Improving a minibinder against MjaVIP

The target is the putative type II restriction enzyme MjaVIP from Methanocaldococcus jannaschii.

Target sequence: MLHFGGFIMEINHISKILEKEREEYIRNKVEEYLKQGFSKDDAVNKANQSWRTYIGHRIQDVIYNLLKKFLKDSGLKVTTDKALNNRNLPEELDKVKRLIAINYGEYLFLPDADVIVYKVENNDIKIIAIISVKNSFRERRFETTYWKLKLKESPVTSHIKVFLATPDKDNEISYKCPNGKPKKMRIILEYELDGIYFLKEDFEETEKAKHFGKIVEDIIEISKKL

Starting binder sequence: SDLEKRAEMLIEFAEYLIRLAEELLEYGRPKFAIEWLKMAVRFLQLALELARKNNLDELAERIEKLIERAKELIERAEKIKES

Predicted starting complex, target first:
């Protein structure tokens, strides 16, 4: 059996190399924003926001493609919230969209799920899991837990697993407080979510907090029970 | 076989990374392209190990050619980075 531990080490390595490229990216963006007339402080803030958006999308793309390739032979399909927001959806994806939508009276909203895993059996679609991909937790850090709570409110969505995948490169949820306790954000995320999957080695493993290399195995097991 | 399927999955992922790296080179991002290509080479080396352990000679030869292609792209990207 192929072990996924090597993939996690390679993903962490690439994240660190992309951090080394960050300086040049930020410098060039600051220069660009200064030419547009922004103050130095505003230019730096905008450049950092630009980098975070850029690197976040790259990590999400890698995770999507890993899951798509490694889940394929188990009969599991993978899509994204961006694909579900397209105007001309194939029938299959339109059904996926309807199955995860949250009802707010006369309006339907999609959870902010980056990656959605589902299966098709006997012409039925079953949503297995959604995975939120977070590079850092500076903004909207409990958004994923909100969507888990909303999905739990309905019997048609309460089975859907909600996972968080993160490199946690600023150690915001992987490291403990100085007194040895887990950080409050870690405690809440681990309690509310079905799993946290780290794209690095340096964290305390628990029943719900695992290396990302375990996510494929876990999803396959869940799908067998549905 | 299961091992052949796993080698094929590693090859497919490496080929994806190579295509991503080629797009990054067109965007003028050779440093990022080099890192994706290095990752592709590592996945191909894992697939090659699986192929050799199981005497899959045709698959091993295919993987070796992909490794050489990825290494050529790294060299091209290094030249773009230096210019």

All structures and binding outcomes here are computed predictions, and none has been measured in an experiment.

The first candidate substitutes Y to F at position 16 and Y to E at position 27, both in the binder's first helix. It far outperforms the starting design in silico and becomes the parent sequence. The start has no reliable placement on the target, whereas F16 now rests against target D61, V62 and N65, and E27 grazes target Y54 and R58. A negative charge near that arginine may help, but the effects of the substitutions cannot be separated.

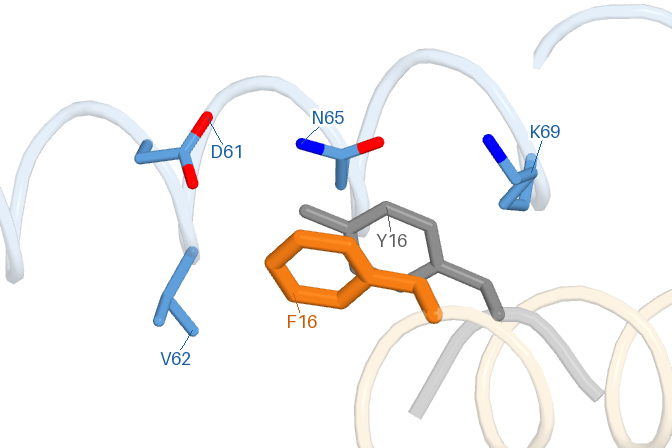
Y to F at position 16, with the old side chain in gray, the new in orange, and target D61, V62, N65 and K69 in blue. The close-ups each come from a single predicted structure, whose polar contacts are dashed; the text goes by what most predictions agree on, which may be fewer bonds.

Next comes R to K at loop position 29, which underperforms in silico and is dropped. The arginine lies against target Y25, while the lysine only brushes target Y54. Binder F32 and W36 also lose target I17, a hydrophobic loss that may outweigh the contacts gained elsewhere.

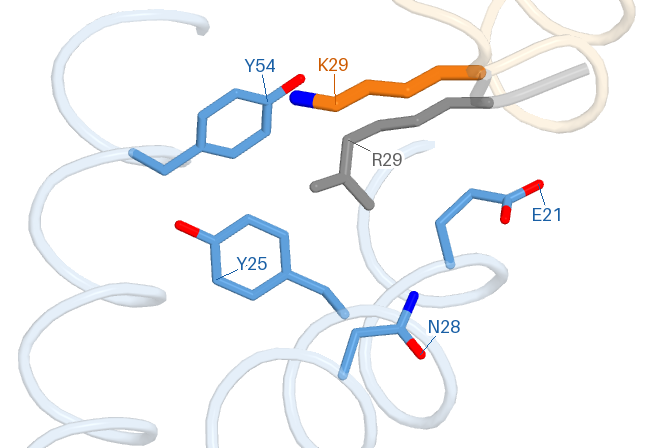
R to K at position 29, with target E21, Y25, N28 and Y54.

Combining F to Y at position 16 with R to K at position 42 roughly matches the parent sequence, which is kept. The tyrosine still contacts target V62 and N65 and adds a hydrogen bond to target D61. In the binder's second helix, lysine preserves arginine's salt bridge with target E10, suggesting that either positive side chain serves.

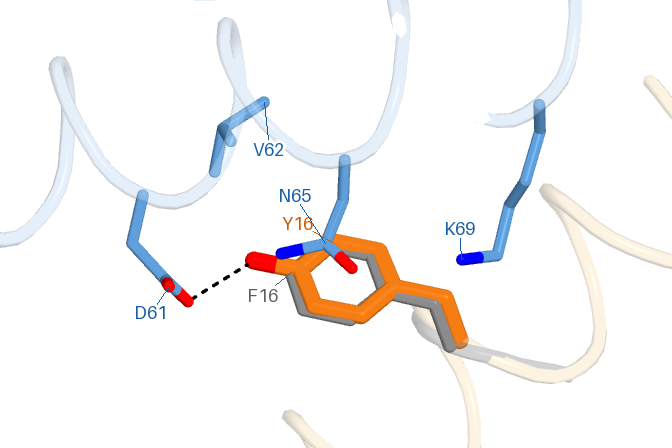
F to Y at position 16, with target D61, V62, N65 and K69.

Pairing L to F at position 10 with F to Y at position 16 makes little difference in silico, and neither is retained. Leucine and phenylalanine both sit against target F7 and F70, so the larger ring finds no new partner. Binder Y16 again forms a hydrogen bond to target D61, without evident benefit.

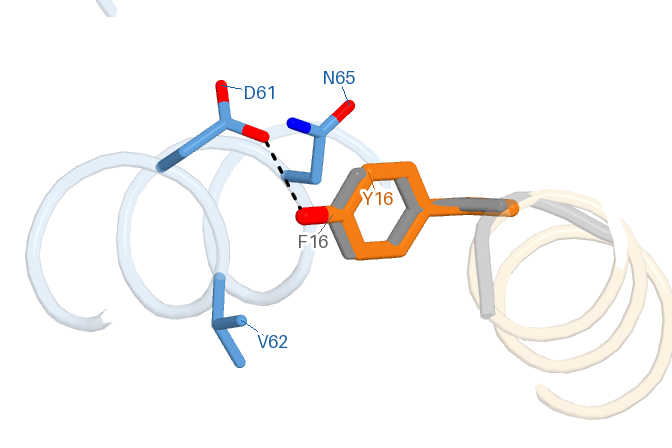
F to Y at position 16, with target D61, V62 and N65.

The next candidate carries M to Q at position 9, M to L at position 39 and L to M at position 46. It underperforms by a wide margin in silico and is discarded. The binder sits differently: position 9 moves from target F70 and D73 to L2, position 39 from target I11 to I17, and position 46 from target F7 to H13. The loss probably reflects this rearrangement, which cannot be traced to one substitution.

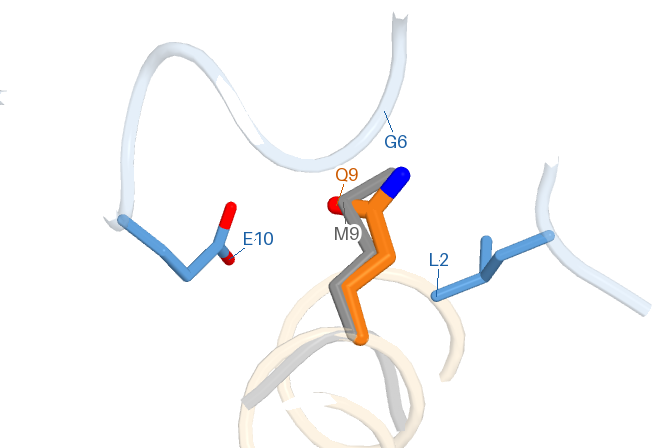
M to Q at position 9, with the old binder overlaid on the new pose beside target L2, G6 and E10.

With L to Y at position 24 and L to M at position 46, the prediction is about level and the parent sequence stands. Where binder L24 skims target Y54 and R58, tyrosine lies against target E21 and R58 and hydrogen bonds to the glutamate. Position 46 keeps target F7 and adds G6 and E10. Losses elsewhere, including binder L20's contact with target R58, may offset these gains.

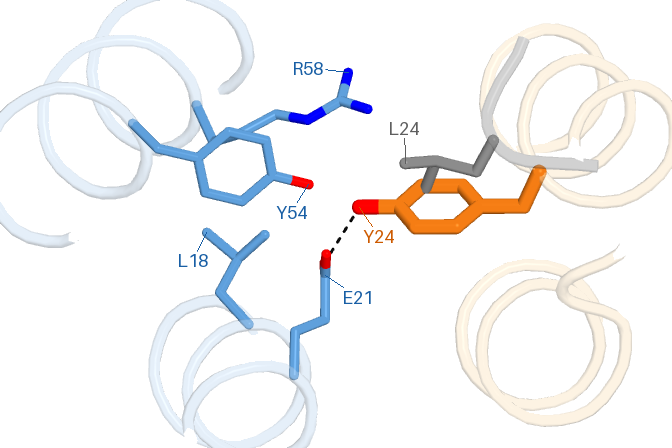
L to Y at position 24, with target L18, E21, Y54 and R58.

Another candidate joins F to Y at position 16 with L to Y at position 24. It outperforms in silico and becomes the parent sequence. Binder Y16 keeps target V62 and N65, while Y24 makes hydrogen bonds to target E21 and R58 that leucine's side chain cannot. Binder R29 gains salt bridges with target E21 and E24. This polar network plausibly helps, although each substitution brings no gain with its earlier partners.

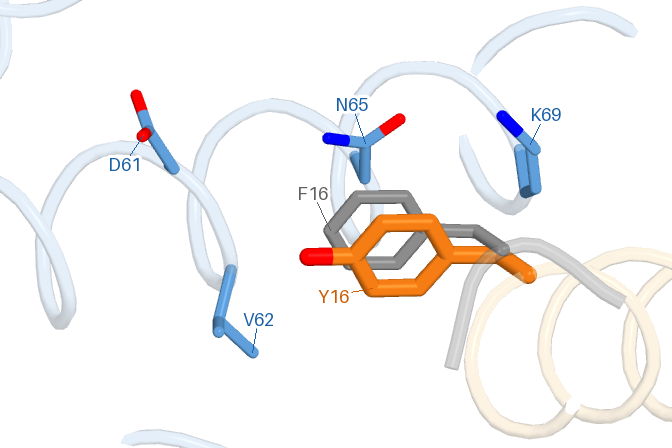
F to Y at position 16, beside target D61, V62, N65 and K69.

Substituting M to I at position 9 and Y to L at position 24 underperforms in silico, so neither carries forward. Isoleucine keeps methionine's contact with target F70. Leucine gives up the tyrosine's hydrogen bonds, and binder R29 loses its salt bridges, making this region the likelier source of the decline.

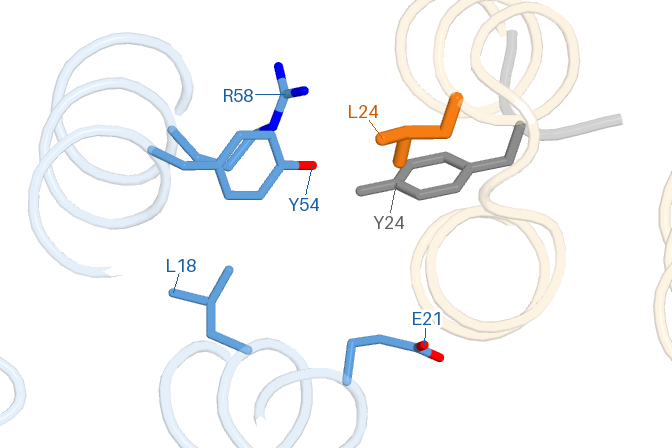
Y to L at position 24, with target L18, E21, Y54 and R58.

A candidate with R to L at position 6 and Y to L at position 24 probably underperforms in silico and is set aside. Position 6 trades contact with target L2 for a glancing approach to target F70. The hydrogen bonds at position 24 disappear again, and binder R29 and F32 both lose target E24. Either substitution could contribute.

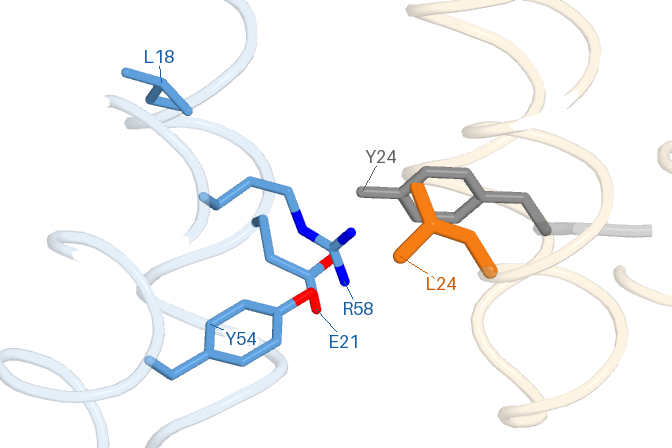
Y to L at position 24, beside target L18, E21, Y54 and R58.

The next substitutions are E to Y at position 12, Y to H at position 16, E to S at position 35 and W to Y at position 36. Together they greatly underperform in silico and are rejected. In the parent sequence, E12 and E35 form salt bridges with target K72 and K20, respectively, Y16 meets target V62 and N65, and W36 covers target I14, I17 and L18. The candidate cannot be placed reliably, perhaps because it removes complementary charges and shrinks aromatic side chains on both helices.

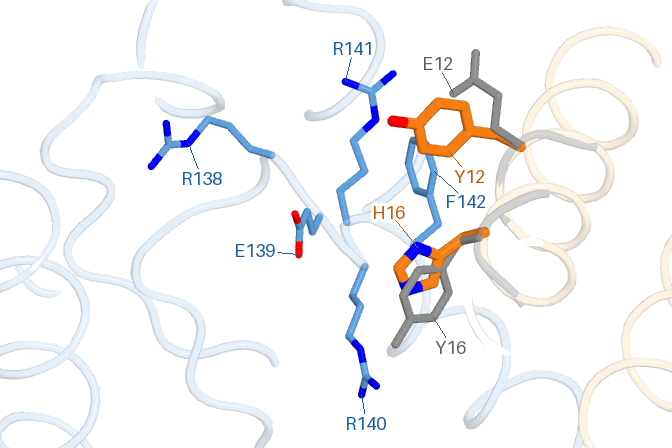
E to Y at position 12 and Y to H at position 16, with the old binder overlaid on the new pose near target R138 through F142.

Another combination is K to H at position 5, M to Q at position 9, Y to L at position 24, M to L at position 39 and L to M at position 46. It outperforms the parent sequence in silico and replaces it. Binder H5 settles against target D73, which lysine only grazes, and Q9 adds a hydrogen bond to the backbone of target F70. Binder L39 keeps target E10 and I17 but loses I14, while position 46 shifts from target G6 to F7 and E10.

These gains may compensate for losing Y24's hydrogen bonds, though no single substitution can be credited. The same substitutions at positions 9, 39 and 46 fare badly in an earlier parent sequence, so their effect appears to depend on the residues that accompany them.

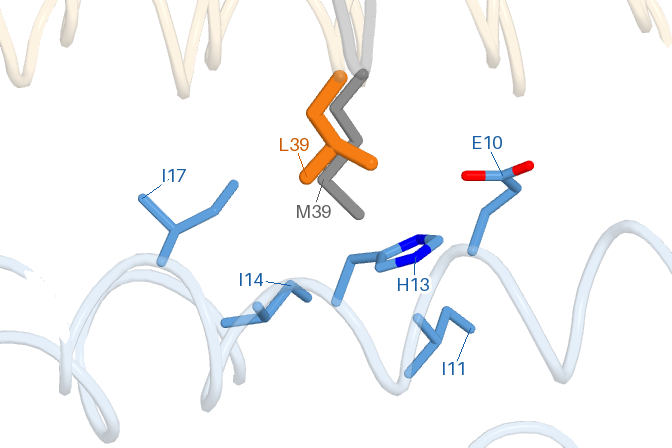
M to L at position 39, with target E10, I11, H13, I14 and I17.

Introducing H to K at position 5 and L to V at position 17 leaves the prediction essentially unchanged, and the parent sequence stays. Lysine now contacts target D73 as histidine does, suggesting that histidine is dispensable. Neither side chain at position 17 consistently reaches the target.

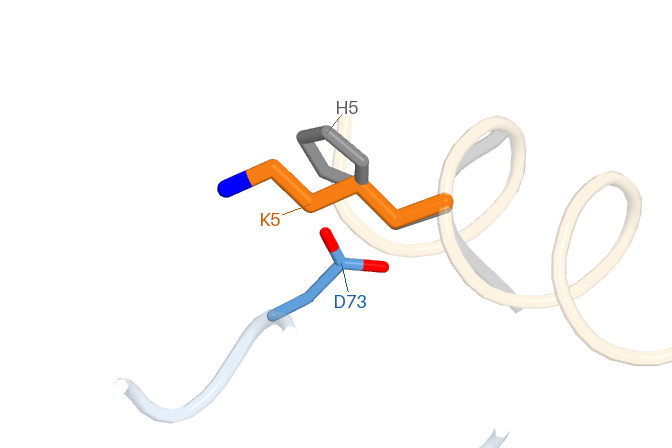
H to K at position 5, with target D73.

When H to K at position 5 accompanies K to Y at position 31, the candidate slightly underperforms in silico and is not kept. Position 5 still meets target D73, but position 31 loses its faint contact with target E24, and binder M46 loses target E10. Removing a positive charge near a glutamate may explain the small cost.

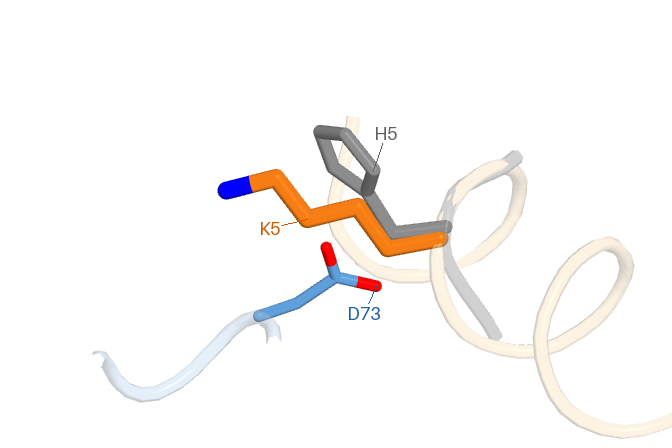
H to K at position 5, beside target D73.

The pairing of H to K at position 5 with F to W at position 43 underperforms in silico and is dropped. Contact with target D73 persists. Tryptophan keeps phenylalanine's contacts with target F7, E10 and I11 and also reaches target F70, which binder F13 loses. The larger ring may be crowding out an existing interaction.

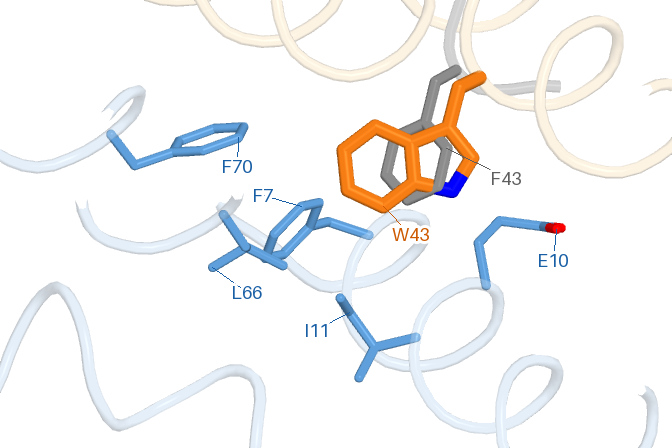
F to W at position 43, with target F7, E10, I11, L66 and F70.

The best design overall is the eleventh candidate, which far outperforms the start in silico and has a confidently predicted interface. It differs from the start at H5, Q9, E27, L39 and M46, with positions 16 and 24 back at their original residues.

Final binder sequence: SDLEHRAEQLIEFAEYLIRLAEELLEEGRPKFAIEWLKLAVRFLQMALELARKNNLDELAERIEKLIERAKELIERAEKIKES

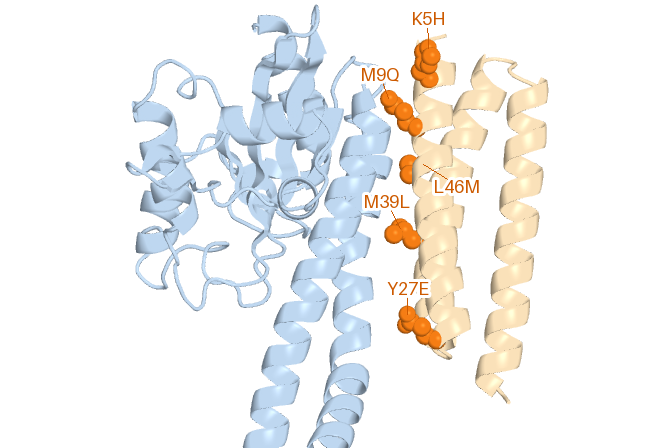
The final complex, with the target in pale blue, the binder in pale orange, and side chains that differ from the start as orange spheres.

Against this target, the predictions favor two binder helices presenting hydrophobic side chains bordered by complementary charges. On the first, L10 and F13 cover target F70, and tyrosine or phenylalanine at position 16 meets target V62 and N65. On the second, F32 lies against target K20, E21 and E24, W36 and L39 cover target I17, and F43 and M46 meet target F7. Around this core, binder Q9 hydrogen bonds to the target backbone, acidic positions 12 and 35 pair with target K72 and K20, R29 pairs with target E21, and arginine or lysine at position 42 pairs with target E10.

Tyrosine at position 24 appears helpful in some sequences but is not required. The predictions disfavor lysine at position 29, probably tryptophan at position 43, and replacing E12, Y16, E35 and W36 together. They favor combinations that preserve the fit of both helices, since an added hydrogen bond or a larger ring does not reliably improve predicted binding.